User: The target is an IrrE N-terminal-like domain-containing protein from Flavobacteriales.

Target sequence: MPVKEKSLEVEKILFFLDEIGIKVVEKDLDNTFLPGLALGPSCIYIDFDKLLYPGDILHEAGHLAVTTTVERELVGTDKMATNWPTEGEEIATILWSFAAAKHLKLPIEFVFHPNGYKNDSEWLISNFNDENYIGLPFLEWAGLTLGKERAANEGKEAFPAMIKWLRE

Starting nanobody: EVQLVESGGGVVQPGGSLRLSCAASGFSVYLSKMSWVRQAPGKGPEWVSSILALYGRILYADSVKGRFTISRDNSKNTLYLQMNSLRPEDTALYYCAKESIYYSFVEYSSQGTLVTVSS

Here is the predicted structure of the unmutated complex.
Amino acid sequence: MPVKEKSLEVEKILFFLDEIGIKVVEKDLDNTFLPGLALGPSCIYIDFDKLLYPGDILHEAGHLAVTTTVERELVGTDKMATNWPTEGEEIATILWSFAAAKHLKLPIEFVFHPNGYKNDSEWLISNFNDENYIGLPFLEWAGLTLGKERAANEGKEAFPAMIKWLRE
Amino acid sequence: EVQLVESGGGVVQPGGSLRLSCAASGFSVYLSKMSWVRQAPGKGPEWVSSILALYGRILYADSVKGRFTISRDNSKNTLYLQMNSLRPEDTALYYCAKESIYYSFVEYSSQGTLVTVSS
């Protein structure tokens, strides 16, 4: 059986996740919330035969990234908080995935695809391209990046540049 | 923990108005994607309106545009649907839902309040 070649975009994403310390585990998955994806303790399970929208990998990575190290180890277990992710964490995840797409030089539409965001996808792309960064207070508070004012005061690059990719 | 409680249903004449309320606890309406859904007797569910929290992005089904208004009161953590110029075809069980922003899955929904539009 021929080995299915992963796209260049998928290979970039997988290399990036390895670099920042998010484990990826290839696994046969049944019906999952997102096609071909599930989260586990500090990891992403991927079934490449069922993966339909590779940008979903960065969305799921964002959930792990904005979750503390301690809570990240509980993901996918019965000990994880029932309200995870919180609304603020979801908003932060969305903005994190924008930063990741920019970092990897992926088309923004790769992450903000209509199947994931439905009628909101073009709205979100337009707002982020206009630098209306919904979620930035969370990412800045969590120590992942700097807003324009703090970046200028510290002589550093502002979001979408990142100081680190994983919340502690 | 999470709870959605709706109210404001009832019987009204064609051309009348009703205001539905959906009080939320256990999460922030302002930070969430919220929607109103209706189900007429013997029919499948029909999406009515959505609000995407932080920018106030608001969408309506074509069947209710210009007659219905979705809104929220952040201090009361409550979602509203103002229904004006009601028609018999608006008769349905109306419920509110909290949806995920990603993939728009319904995470929680209320039990519903009946709206009957008849002469």

Expert: All structures and effects on binding discussed here are computed predictions, not measurements.

User: With each chain numbered sequentially, what does Leu31→Phe/Leu54→Val do in the nanobody?

Expert: Leu31 rests on target Glu87 and Ile91, and Leu54 on Ile91 and Ile134. The candidate ranks higher and becomes the template. Phe31 keeps only Glu87, Val54 keeps both partners, and binder Leu52, Tyr55 and Phe105 gain hydrophobic contacts. The smaller valine may let its neighbours settle closer, though neither mutation is isolated.

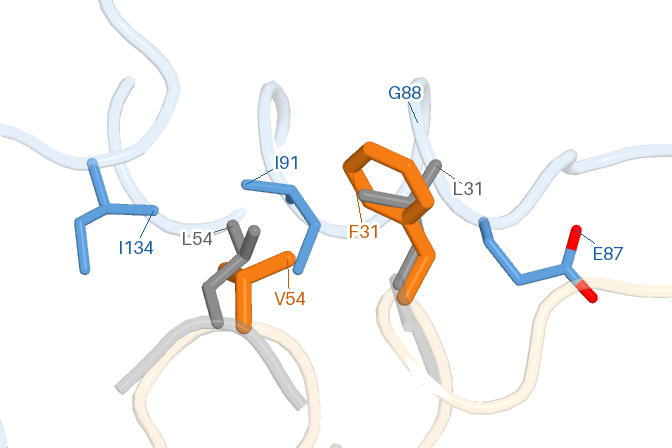
Leu31→Phe/Leu54→Val, with old side chains gray, new ones orange, and target Glu87, Ile91 and Ile134 blue. These views use one predicted model apiece and draw its polar contacts as dashes; the text goes by what most predictions agree on, which may be fewer bonds.

User: What about Leu59→His, where the leucine touches target Asn119?

Expert: The predicted effect is positive, and the mutation is carried forward. Binder His59 keeps that contact and hydrogen-bonds to target Asp120, which loses its salt bridge to binder Lys33. A polar side chain probably suits this acidic spot better than leucine.

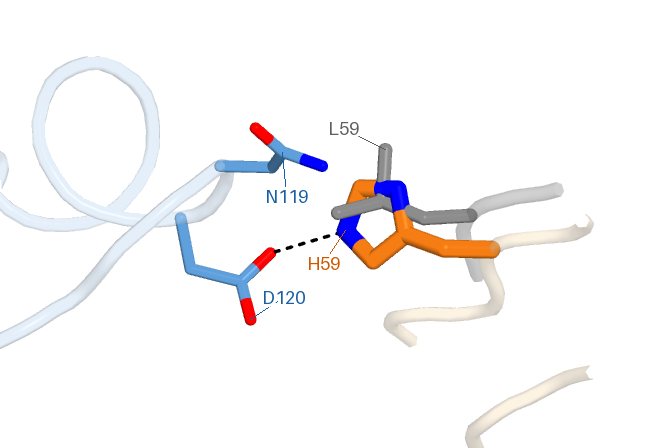
Leu59→His beside target Asn119 and Asp120.

User: And His59→Leu/Tyr102→His?

Expert: Binder His59 engages target Asn119 and Asp120. Tyr102 lies among target Leu34, Asp56, His59, Gly116 and Tyr117, hydrogen-bonding to Asp56 and His113. This candidate ranks far lower. Leu59 loses the Asp120 bond, while His102 bonds to target Asp56 and His59 but no longer His113. Undoing the previous gain plausibly contributes, but the two effects cannot be separated.

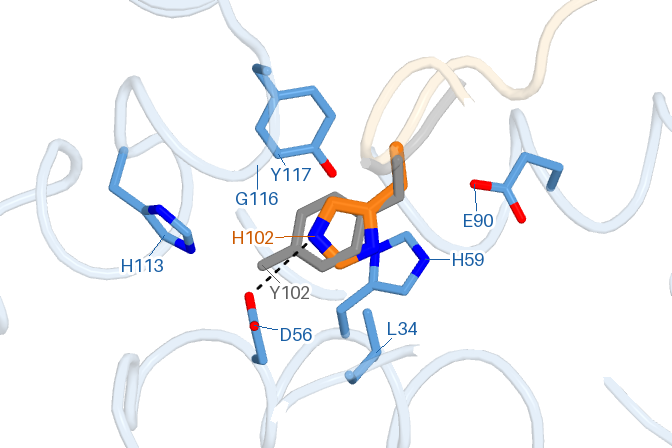
Tyr102→His among target Asp56, His59, His113 and Tyr117.

User: How does Ser28→Val/Tyr102→Trp fare?

Expert: Ser28 only grazes target Glu87, while Tyr102 fills the site around Asp56. The pair is predicted to be strongly deleterious. No reliable binding arrangement emerges, so the idea that tryptophan is too bulky remains a guess.

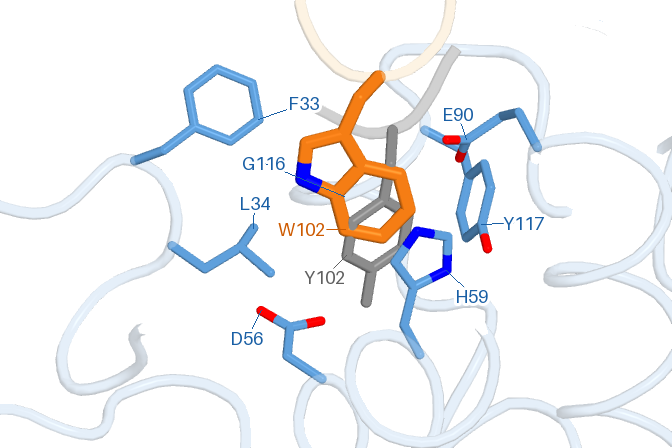
Tyr102→Trp with target Leu34, Asp56, His59 and Tyr117.

User: Phe31 leans on target Glu87. What happens with Phe31→Leu alone?

Expert: It is predicted to be neutral, so the template keeps phenylalanine. Leu31 touches target Glu87 and Ile91, while binder Tyr55 loses Ile91. Either hydrophobic side chain seems adequate here.

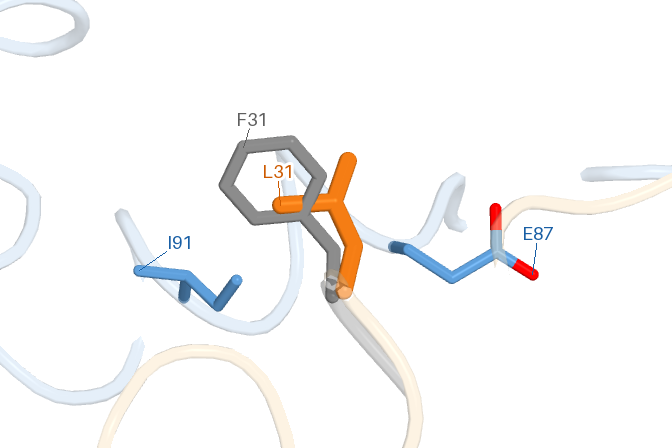
Phe31→Leu next to target Glu87 and Ile91.

User: What does Val54→Arg/Tyr55→Arg do?

Expert: In the current template, Val54 brushes target Ile91 and Ile134, and Tyr55 covers Ile91, Trp123, Leu124 and Ile134. The predicted effect is strongly negative, and the nanobody cannot be placed with confidence. Two positive charges probably fit poorly on such a hydrophobic patch.

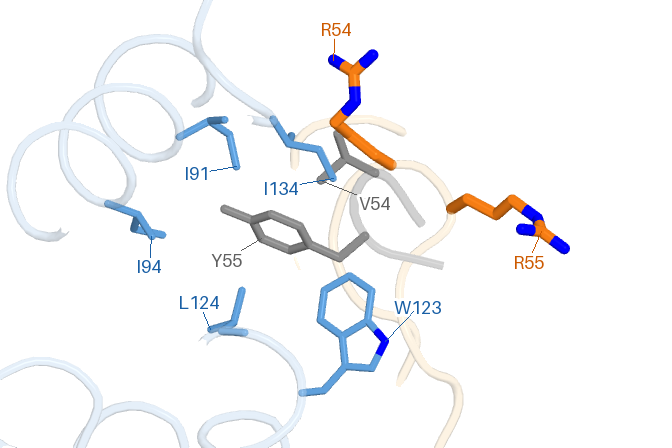
Val54→Arg/Tyr55→Arg laid onto the template's pose, near target Ile91, Trp123, Leu124 and Ile134.

User: How about Phe31→Leu/Val54→Leu/Ser100→Thr?

Expert: Phe31 contacts target Glu87, Val54 skims Ile91 and Ile134, and Ser100 has no consistent partner. The candidate ranks about level with the template, which stays. Leu31 reaches Glu87 and Ile91, Leu54 meets both isoleucines, and Thr100 stays uninvolved. The added packing brings no evident advantage.

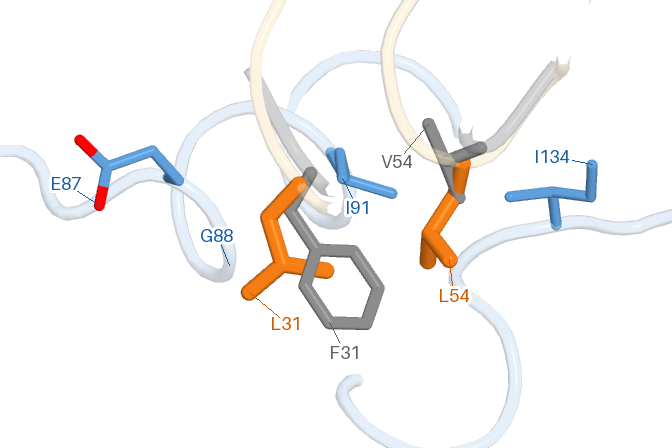
Phe31→Leu/Val54→Leu with target Glu87, Ile91 and Ile134.

User: And Tyr55→Phe/Tyr102→His/Tyr108→Arg?

Expert: Tyr55 covers the hydrophobic patch, Tyr102 bonds to target Asp56 and His113, and Tyr108 makes no lasting contact. Together the mutations rank much lower. Phe55 loses target Ile91, His102 trades the His113 bond for one to target His59, and Arg108 finds no partner. Thinner packing may matter, as may an effect of Arg108 on the nanobody itself, but no single cause is established.

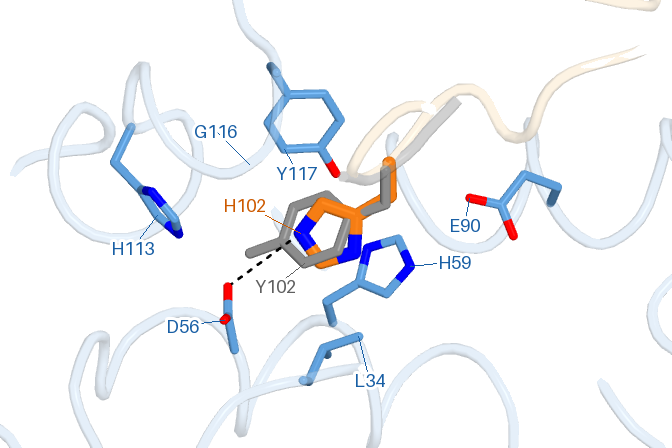
Tyr102→His surrounded by target Leu34, Asp56, His59 and His113.

User: What is predicted for Phe31→Arg/Tyr55→Trp/Lys98→Met?

Expert: Phe31 and Lys98 both touch target Glu87, and Tyr55 sits on the patch around Trp123. The effect is strongly negative, with no trustworthy model of the complex. Losing lysine's charge beside Glu87 or crowding the patch with tryptophan could each be responsible.

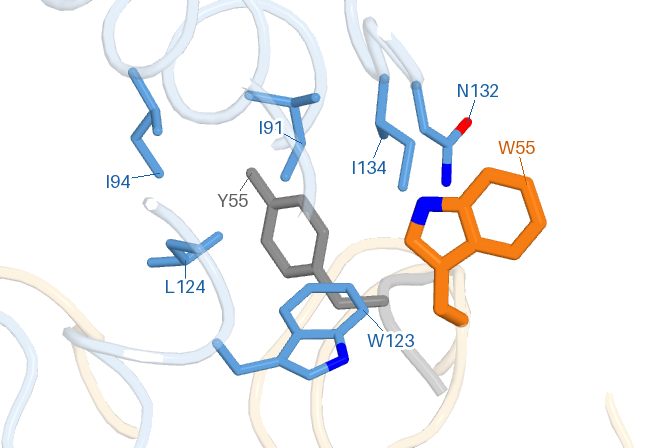
Tyr55→Trp laid onto the template's pose, with target Ile91, Trp123, Leu124 and Ile134.

User: Ile101 nestles against target Glu90, Ile94 and Tyr117. How does Ile101→Leu compare?

Expert: It ranks far lower. Leu101 retains Glu90 and Ile94 but loses Tyr117, and binder Arg57 packs less closely against target Asp120. Since the two side chains are isomers, shape is the likely issue: isoleucine's branch near the backbone seems to fit better.

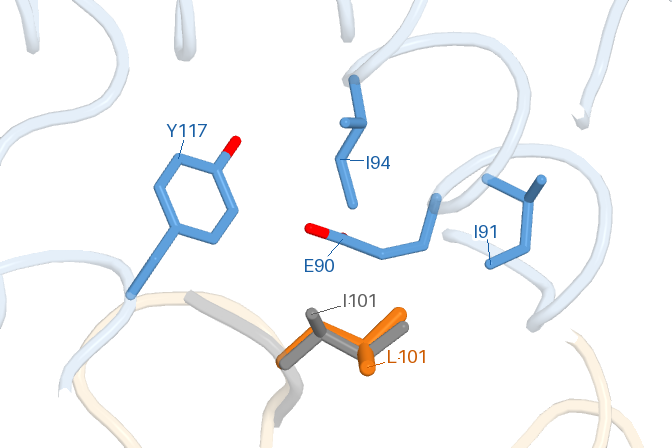
Ile101→Leu among target Glu90, Ile94 and Tyr117.

User: What about Tyr55→Phe/Tyr102→Val/Tyr103→Pro?

Expert: Tyr55 and Tyr102 occupy the hydrophobic patch and the Asp56 site. Tyr103 contacts target Leu34, Pro35 and His113, hydrogen-bonds to Asp56, and pairs backbone to backbone with Gly116. The combination is predicted to be highly deleterious, and its placement is uncertain. Valine and proline lack the tyrosine hydroxyl, and proline also lacks a backbone NH, so the hydrogen-bond network probably suffers.

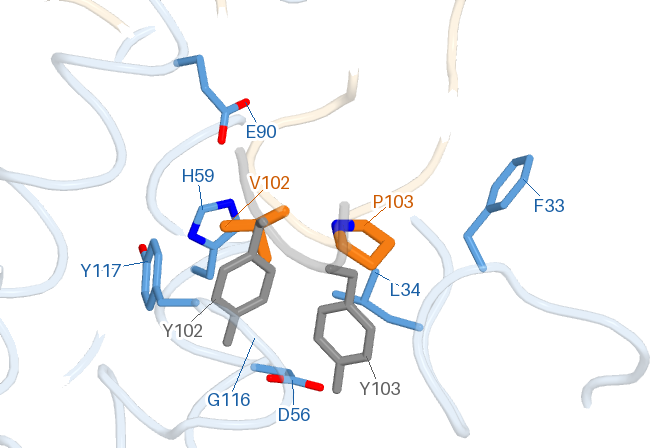
Tyr102→Val/Tyr103→Pro laid onto the template's pose, near target Leu34, Asp56 and Gly116.

User: And Phe27→Leu/Tyr55→Ser/Tyr102→Ala?

Expert: Phe27 hardly reaches target Glu87, while Tyr55 packs around Trp123 and Tyr102 around Asp56. This candidate ranks much lower and yields no dependable structure. Replacing two interface rings with small side chains presumably leaves both sites underfilled.

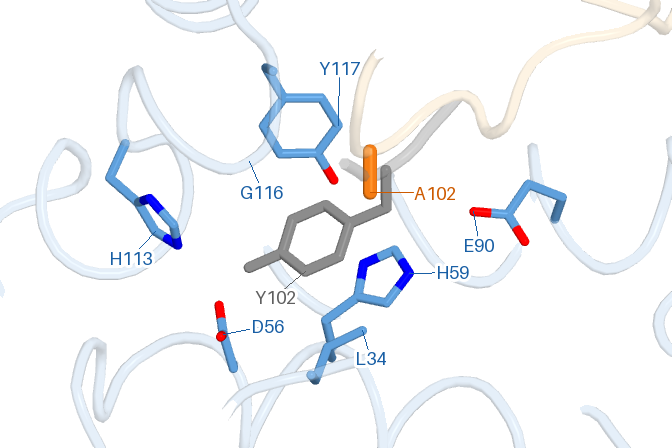
Tyr102→Ala laid onto the template's pose, with target Asp56, His59, His113 and Tyr117.

User: How does Phe31→Leu/Leu52→Ile/Ser100→Thr fare?

Expert: Phe31 rests on target Glu87, Leu52 lightly touches Asp120, and Ser100 has no stable contact. The set is predicted to be beneficial and becomes the template. The new residues behave much like the old, but binder Val54 now packs against target Ile91, and Tyr102 gains a backbone hydrogen bond to target Glu90. A subtle shift of the binder's loops may explain this. Only Ile52 is absent from the earlier neutral candidates, but it is not tested alone.

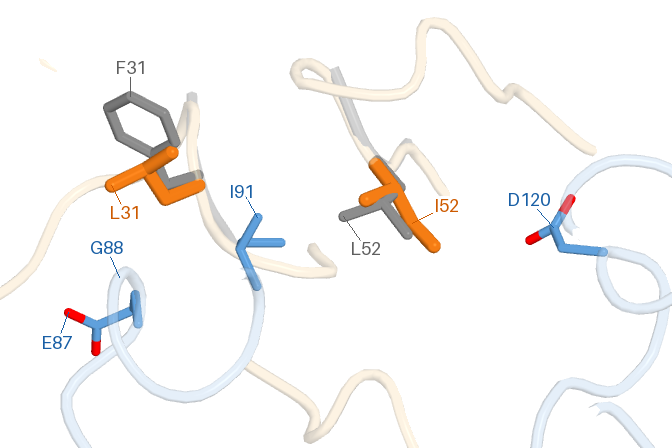
Phe31→Leu/Leu52→Ile with target Glu87, Ile91 and Asp120.

User: What does Tyr102→His do by itself?

Expert: Tyr102 now bonds to target Asp56, His113 and Glu90. The predicted effect is neutral, and tyrosine stays. His102 preserves most of the packing and the Asp56 and Glu90 bonds, with target His59 replacing His113 as a partner. A smaller polar ring apparently suffices. The earlier drops involving His102 may therefore reflect the accompanying mutations or the different template.

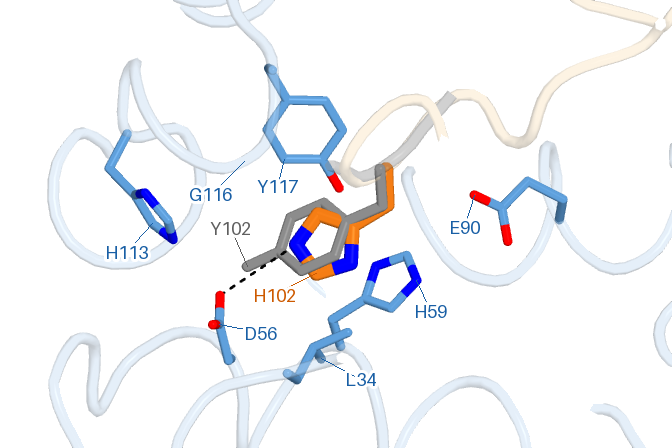
Tyr102→His beside target Asp56, His59, Glu90 and His113.

User: And Ser32→Leu/Arg57→Gln?

Expert: Ser32 just reaches target Glu87, while Arg57 lies against Trp123 and forms a salt bridge with Asp120. The candidate ranks far lower. Gln57 hydrogen-bonds to both residues but carries no charge. Leu32 presses on Glu87, which loses its salt bridge to binder Lys98, and binder Ile101 loses target Glu90. The broken charge pairs are a plausible cause, even though binder Lys33 picks up a bridge to Asp120.

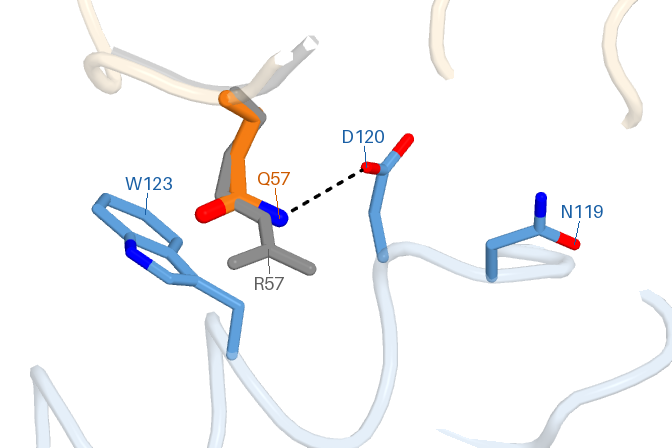
Arg57→Gln with target Asn119, Asp120 and Trp123.

User: Which candidate ranks highest overall?

Expert: The template carrying Leu52→Ile/Leu54→Val/Leu59→His/Ser100→Thr relative to the start, with position 31 back to leucine. It ranks far higher than the starting nanobody, and its interface is confidently predicted.

Its sequence: EVQLVESGGGVVQPGGSLRLSCAASGFSVYLSKMSWVRQAPGKGPEWVSSIIAVYGRIHYADSVKGRFTISRDNSKNTLYLQMNSLRPEDTALYYCAKETIYYSFVEYSSQGTLVTVSS

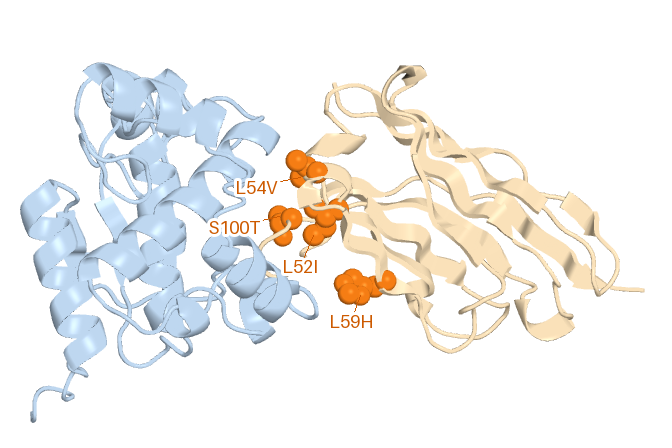
The whole complex, with the target pale blue, the binder pale orange and side chains differing from the start as orange spheres.

User: What does this target want from a binder?

Expert: The predictions favor a closely fitted loop at binder positions 101 to 103. That means isoleucine at 101 against target Ile94 and Tyr117, a hydrogen-bonding ring at 102 facing Asp56 (tyrosine, or histidine in the best template), and probably tyrosine at 103, which is never changed alone.

They also favor binder Tyr55 on the target's hydrophobic patch of Ile91, Trp123, Leu124 and Ile134, with valine or leucine at 54. The target's acidic residues appear to prefer complementary partners: binder Arg57 and His59 for Asp120, and Lys98 for Glu87. Binder position 31 accepts leucine or phenylalanine, and Ile52 and Thr100 are favored in combination with Leu31.

The clearest thing to avoid is leucine at 101. Judging only from combined mutations, the predictions also disfavor charges on the hydrophobic patch, small or oversized replacements for the interface tyrosines, and removing the positive charge at binder position 57 or 98.